# Tuning a nanobody against FliW, variant by variant

The target is the flagellar assembly factor FliW from an unclassified member of the Acidobacteriota. The site is a largely hydrophobic patch of beta strands, bordered by a helical segment and by loops that carry acidic residues.

Target sequence: MIQSSAIDGVVTFPEGLPGFEAHRRFVLVASPDMAPFTVMQGVTDEAPSFVAVDPRVVDQGYPTTLDRIDLARLAAHEREPLLWLAIVAAHEDGRATANLRAPVVINPGTMRGIQIIAVDSPYRVDHPLPVD

Starting nanobody: QVQLVESGGGLVQAGGSLKVSCAASGRLFVLYMLAWFRQAPGKEREFVSGIDILGDTKYADSVKGRFTISRDNTKNTVSLQMDSLKPEDTAVYYCAAKPLDFRVRPGPDDYSYWGQGTQVTVSS

A model of the two together, with the target as the first chain:
């Protein structure tokens, strides 16, 4: 299992992130005192940053297999270890949620990332995070 | 709902030091940008210091070099160490939080959650 702290350098999203297609280069910031969260920090001043969490931390049964098309987008072979992240959102009522419907997947071997948007996914865009 | 509770205020002589702390409820503290504001009688609430999710800090010019903000994500606290205190530092000090913000904001309207405040009084 690959953790965000093992990734050093710029991750390139060749297709960008949906809604932020002009921003293709991010670094991952992680530390033990931020666990289980990772920051995806855009490399330019105007780029967005995101907080993310491994979806398996939120849902142990979360599937982390990719079809051949997505593996090719990452330049990954079938059993190459990949980093999975779900972007976190905060709400006005103090809740935080993770988007399990559109995970971000990063290949540390190629330093490429994609965001997978699965229209037929049974998962929520707003999966609750524990607040206790 | 996030609850913020300040402590550590009190009376101190000019030139002295005091540390105020703010305890936050919940496991999502690591996701908050945190700030201290203060309000003296008859004045508007003003920014003192802030610290973002990544640990980057900002200070108002009037306190720079004298005050140090820090956060402890294990204890869910943000603290303000105040050294070389002056009578004009006398105020109620408020802890404030905003989730998922990567840049410290100086305006009070940008913050979602507030504590009830702790009084700091600096005597001549």
């Amino acid at each position: 299992m690959i953790q965000s702290s093992a990734i050093d350098g710029v991750v390139t999203f060749p297709e960008g992130l949906p809604g932020f297609e002009a921003h293709r280069r991010f670094v991952l910031v992680a530390s033990p005192d931020m666990a289980p969260f990772t920051v995806m920090q855009g490399v330019t001043d105007e780029a967005p940053s995101f907080v993310a969490v491994d979806p398996r931390v939120v849902d142990q049964g979360y599937p982390t297999t990719l079809d051949r098309i997505d593996l090719a987008r990452l330049a990954a072979h079938e059993r190459e270890p990949l980093l999975w992240l779900a972007i976190v959102a905060a709400h006005e009522d103090g809740r935080a949620t993770a988007n399990l419907r559109a995970p971000v997947v990063i290949n540390p071997g190629t330093m490429r990332g994609i965001q997978i948007i699965a229209v037929d996914s049974p998962y929520r865009v707003d999966h609750p995070l524990p607040v206790d | 709902q996030v609850q913020l509770v300040e402590s550590g205020g009190g009376l101190v002589q000019a030139g002295g030091s005091l540390k105020v702390s703010c305890a936050a409820s919940g496991r999502l503290f690591v996701l908050y940008m945190l700030a201290w504001f203060r309000q003296a009688p008859g004045k508007e609430r003003e920014f003192v210091s802030g610290i973002d999710i990544l640990g980057d800090t900002k200070y108002a010019d009037s306190v720079k070099g004298r005050f140090t903000i820090s956060r402890d994500n294990t204890k869910n606290t943000v603290s303000l160490q105040m050294d070389s205190l002056k009578p004009e530092d006398t105020a109620v000090y408020y802890c404030a939080a905003k989730p998922l913000d990567f840049r410290v904001r100086p305006g009070p309207d940008d913050y979602s959650y507030w504590g009830q405040g702790t009084q700091v009084t600096v005597s001549s």

All structures and outcomes here are computed predictions, untested by experiment. Residues are numbered sequentially along each chain, without an antibody numbering scheme.

At the start, the binder's CDR1 sets Val30 against target Met34 and Phe37, and Leu31 against target Phe37 and Val51. In CDR2, Leu54 meets target Val29 and Val39, while in CDR3, Leu100 and Phe102 lie on the target's strands. We compare each variant with the working design, meaning the best one so far.

## S112W

With S112W, binding is expected to increase relative to the starting nanobody. Ser112 in CDR3 has no lasting contact, whereas tryptophan rests on target Ala90, His91 and Glu92, its broad ring covering surface beyond a serine's reach. Other contacts shift too: binder Leu31 gains target Val88 as binder Leu100 loses it. S112W enters the working design.

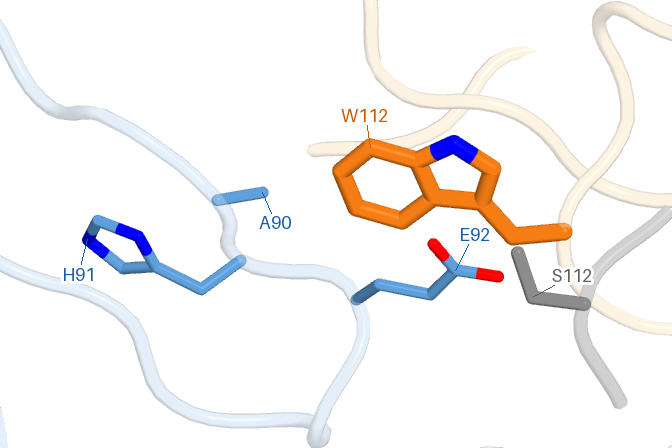
S112W beside target Ala90, His91 and Glu92, with the old side chain gray, the new one orange and target residues blue. Here and below, any dashes link polar atoms that lie close in one sampled model; some don't hold up in repeat predictions, and the text doesn't count them.

## R27V/I53V

If we introduce R27V/I53V, the prediction is tighter binding. Arg27 in CDR1 lies against target Asp132 and Ile53 in CDR2 against target Met34, but the valines only graze these partners. Meanwhile, framework Asn73 trades its earlier contacts with target Asp33 for a hydrogen bond to that residue's backbone, and CDR3 gains packing on target Ala89 and Ala90. Smaller side chains may let the binder settle better, though neither mutation can be credited alone. Both are carried forward.

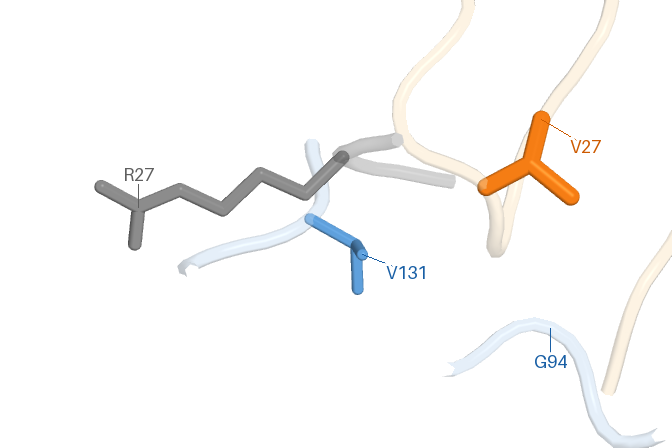
R27V near target Gly94 and Val131, with the old binder laid onto the new pose.

## L31R/L100F

The computed verdict on L31R/L100F is strongly detrimental. In the working design, binder Leu31 touches target Phe37, Val51 and Val88, and binder Leu100 touches target Val51, Ala89 and Ala90. The variant cannot be placed reliably, so its contacts are unknown. Burying a charge in this nonpolar patch is a likely cost, although the bulkier phenylalanine may contribute. Both leucines stay.

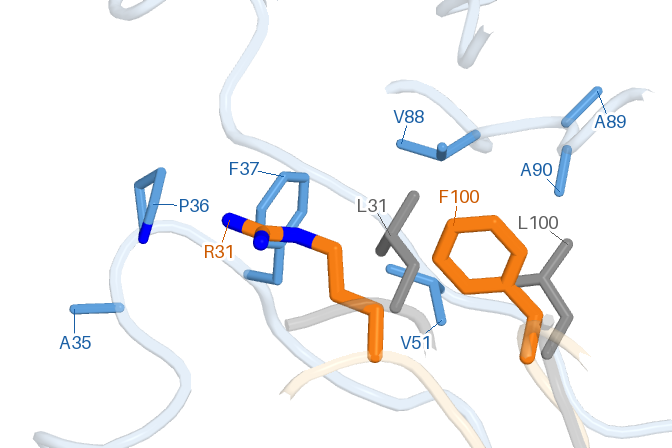
L31R/L100F among target Phe37, Val51, Val88, Ala89 and Ala90.

## G55Q/P99T

With G55Q/P99T in place, the modelled nanobody plausibly binds worse. Gln55 in CDR2 brushes target Asp33, where glycine has no steady contact, and Thr99 in CDR3 meets target Ala90 just as proline does. The loss appears next door, as binder Leu100 leaves target Val51, Ala89 and Ala90. Proline's rigidity may help hold the loop in shape, but the pair does not isolate that effect. Neither mutation is kept.

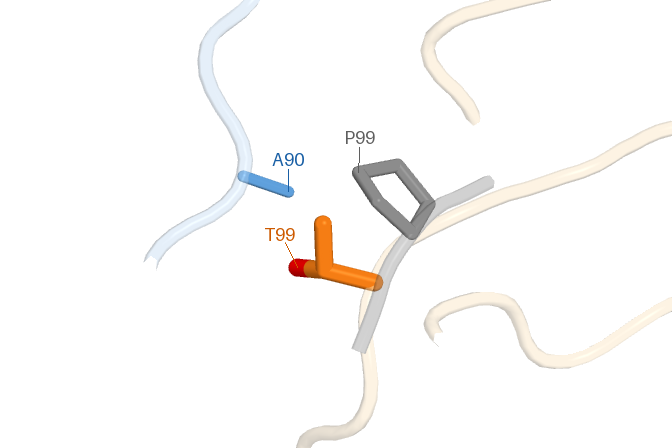
P99T next to target Ala90.

## V30T

Once V30T is made, binding is expected to stay about level with the working design. Threonine has nearly the shape of valine and keeps this CDR1 position against target Met34 and Phe37. Its hydroxyl seems tolerated without adding anything, and Val30 remains.

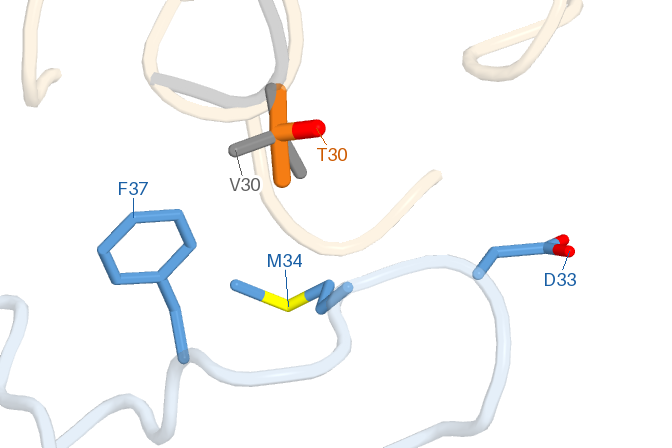
V30T with target Asp33, Met34 and Phe37.

## L31Y/Y32G

Introducing L31Y/Y32G gives much looser predicted binding. The pair puts a large, hydroxyl-bearing ring where binder Leu31 meets the hydrophobic patch, and removes the ring of binder Tyr32, which lightly touches target Ala90, His91 and Gly94. No trustworthy pose emerges, and this variant alone cannot divide the blame. The working design is unchanged.

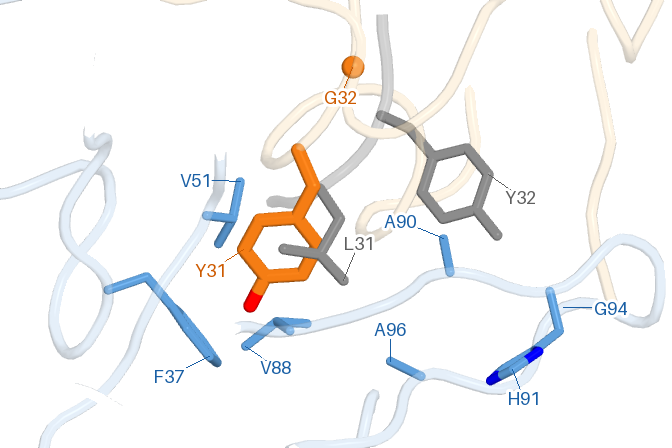
L31Y/Y32G amid target Phe37, Val51, Val88, Ala90 and His91.

## V30Q

V30Q is predicted to be inconsequential. Glutamine keeps valine's contact with target Phe37 but gives up Met34. Nearby, binder Leu28 gains target Val131, while binder Leu31 loses target Val51. As with threonine, the result suggests a partly exposed position that accepts neutral polar groups. We keep Val30.

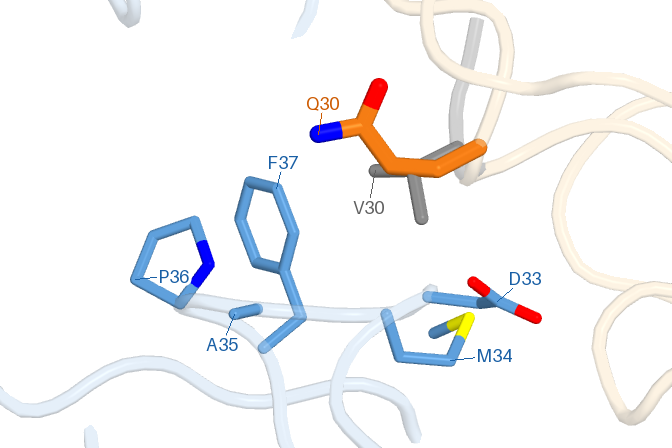
V30Q alongside target residues Asp33 through Phe37.

## Y32G

With Y32G alone, the nanobody is predicted to bind far worse. Binder Tyr32 only skims target Ala90, His91 and Gly94, yet without it there is no dependable pose. Those slight contacts do not explain the loss. The ring may support the binder's own loops, or glycine may leave CDR1 too flexible. Tyr32 stays, and since its loss could account for the L31Y/Y32G result, the effect of L31Y remains unknown.

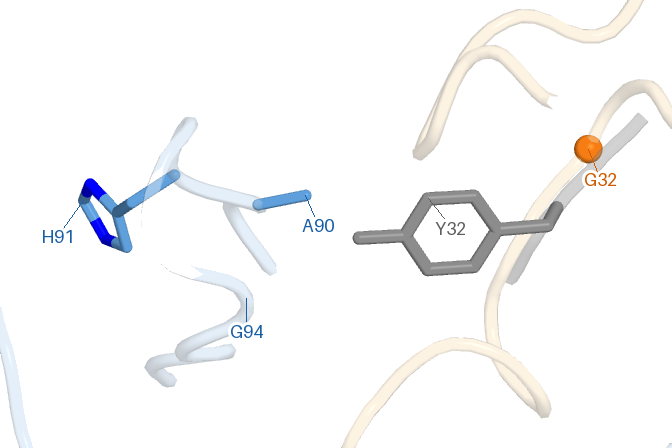
Y32G near target Ala90, His91 and Gly94, with the variant laid onto the earlier design's pose.

## Y32F/L54G

For Y32F/L54G, binding is expected to fall sharply relative to the working design. Binder Phe32 loses tyrosine's light contacts, and Gly54 loses leucine's packing against target Val29 and Val39. Binder Leu28 also moves from target Phe37 to Pro130 and Val131. Uncovering two valines is a plausible cost, but the missing tyrosine hydroxyl could matter as well. Both mutations are dropped.

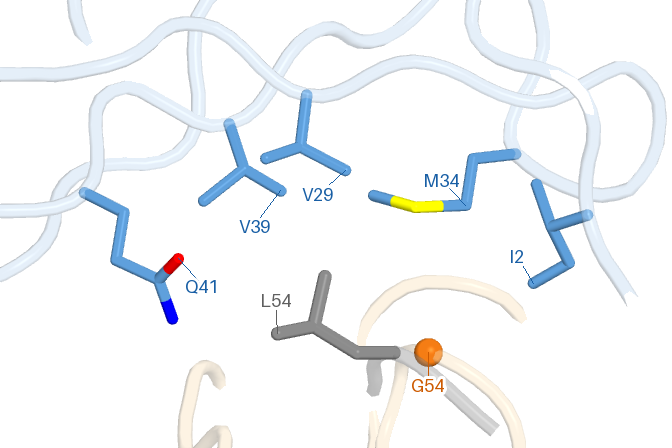
L54G facing target Val29, Met34, Val39 and Gln41.

## L31F

If we introduce L31F, we see looser predicted binding. Phenylalanine retains leucine's contacts with target Phe37, Val51 and Val88 and adds Ala96. However, binder Leu28 again leaves target Phe37, this time for Val131. The larger, stiffer ring may displace the rest of CDR1, which shows why extra contacts at one residue can mislead. Leu31 stays.

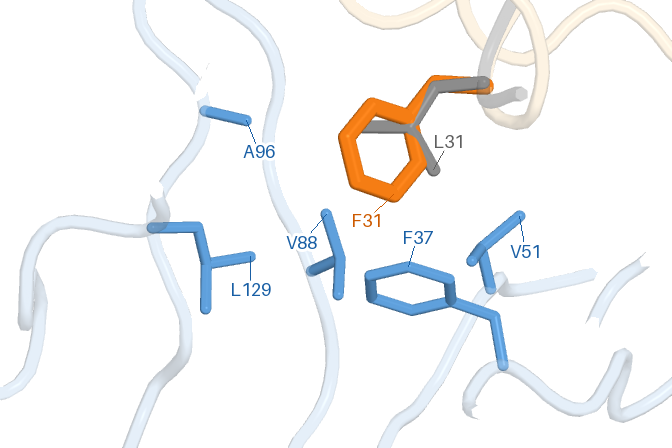
L31F among target Phe37, Val51, Val88, Ala96 and Leu129.

## G55W

The computed verdict on G55W is neutral. Tryptophan extends from CDR2 to lie against target Asp33, where glycine has no steady partner. A charged aspartate probably offers the ring little hydrophobic surface to bury. The working design keeps Gly55.

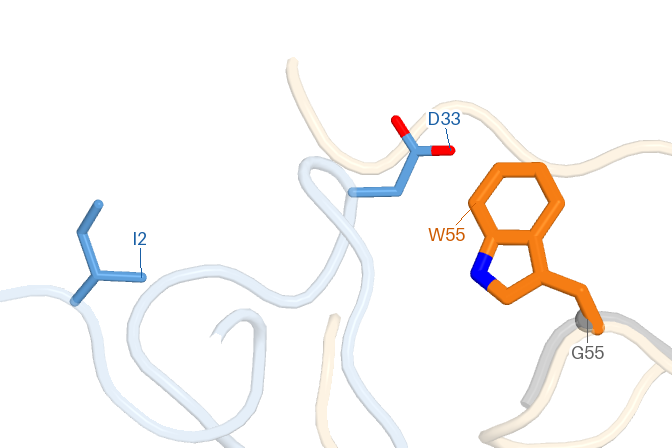
G55W near target Ile2 and Asp33.

## W112S

With W112S in place, the modelled nanobody plausibly binds about the same. Returning to serine removes the packing on target Ala90, His91 and Glu92, along with a hydrogen bond from binder Tyr113 to the backbone of target His91. The contacts do not explain why this costs so little when S112W helped earlier. Perhaps R27V/I53V, added since, makes the pose less reliant on the ring. With nothing gained by reverting, Trp112 remains.

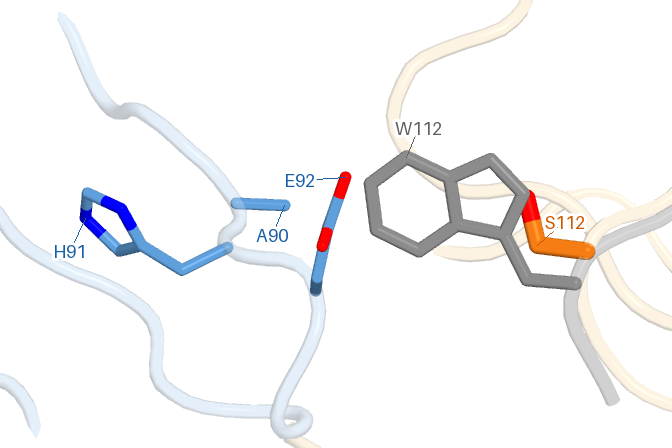
W112S beside target Ala90, His91 and Glu92.

## D101V

Once D101V is made, binding is expected to increase over the working design. Asp101 in CDR3 has no stable contact, and valine only grazes target Pro48 and Ser49, so direct packing explains little. Elsewhere, binder Leu31 gains target Ala90, binder Asn73 rearranges on target Asp33, and binder Leu100 leaves target Val51 and Ala89. Removing a negative charge near an acidic target may help, as may a change in loop shape. D101V joins the working design.

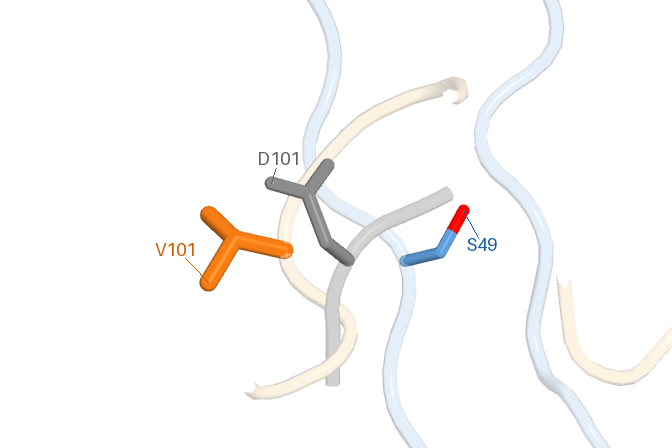
D101V near target Ser49, with the old binder laid onto the new pose.

## L54R

Introducing L54R leaves predicted binding roughly steady. Binder Leu54 now contacts target Val29, Met34 and Val39. Arginine keeps both valines, exchanges Met34 for Gln41, and forms hydrogen bonds to target Gln41 and Ser49. Its aliphatic stem seems to stand in for leucine, while the new bonds may only repay the cost of drawing a charge away from water. Leu54 is retained.

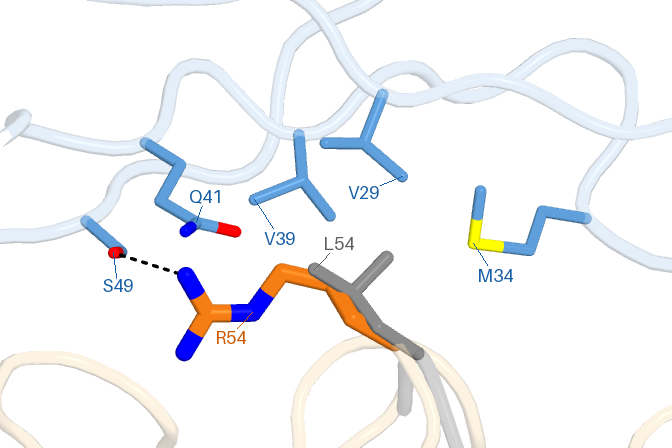
L54R with target Val29, Met34, Val39, Gln41 and Ser49.

## L31G/V101D

L31G/V101D is predicted to be highly detrimental. It removes the side chain with which binder Leu31 covers target Val51, Val88, Ala90 and Ala96, and restores a charge where binder Val101 brushes target Pro48 and Ser49. The variant has no reliable placement. Because earlier working designs accommodate Asp101, glycine is the likelier cause of so large a loss. Neither mutation is adopted.

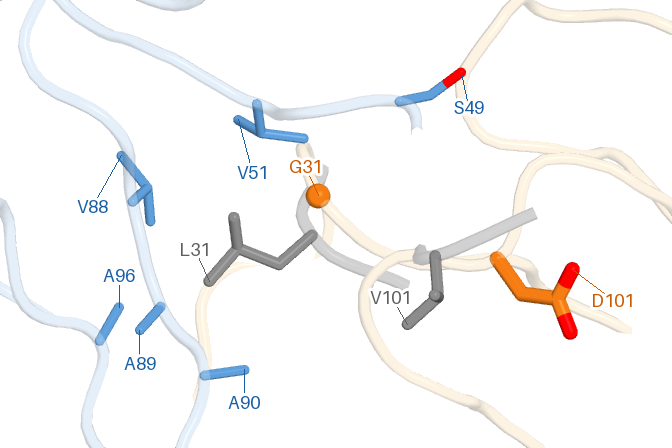
L31G/V101D among target Ser49, Val51, Val88, Ala89, Ala90 and Ala96.

## The final design: R27V/I53V/D101V/S112W

The best design overall: QVQLVESGGGLVQAGGSLKVSCAASGVLFVLYMLAWFRQAPGKEREFVSGIDVLGDTKYADSVKGRFTISRDNTKNTVSLQMDSLKPEDTAVYYCAAKPLVFRVRPGPDDYWYWGQGTQVTVSS

It is predicted to bind far better than the starting nanobody, and its interface is modelled with confidence.

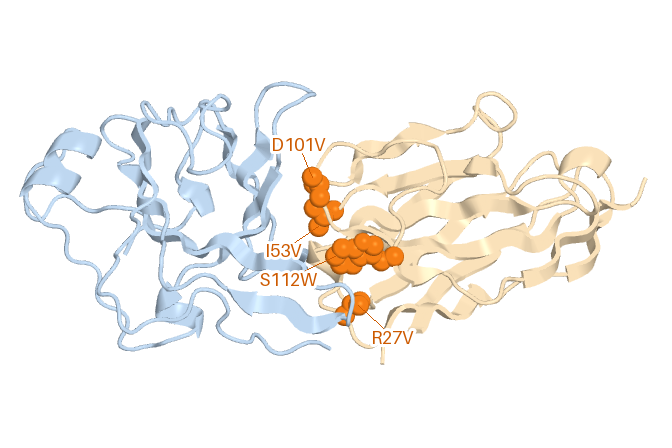
The final complex, with the target pale blue, the binder pale orange and the side chains changed by R27V/I53V/D101V/S112W as orange spheres.

## What FliW wants from a binder

The predictions favor a medium-sized aliphatic side chain at binder position 31, over target Val51, Val88, Ala90 and Ala96. Leucine does better than phenylalanine, while arginine, tyrosine and glycine appear only in pairs that fare far worse. Tyrosine is favored at position 32 despite its sparse contacts, and position 54 appears to need enough hydrocarbon to cover target Val29 and Val39, which either leucine or arginine supplies.

Around this core, binder Leu28 and Val30 cover target Phe37, binder Leu100 meets target Val39 and Ser49, and binder Asn73 and Tyr113 provide hydrogen bonds. The predictions favor valine over aspartate at binder position 101, and valines at 27 and 53 taken together. Tryptophan at 112 helps in the starting context but later seems dispensable. Position 30 tolerates threonine or glutamine and position 55 tolerates tryptophan, without gain.

The predictions argue most directly against glycine at binder position 32 and phenylalanine at 31. With less certainty, because the evidence comes from paired mutations, they also discourage placing a charge at 31, stripping the side chain from 31 or 54, and replacing Pro99.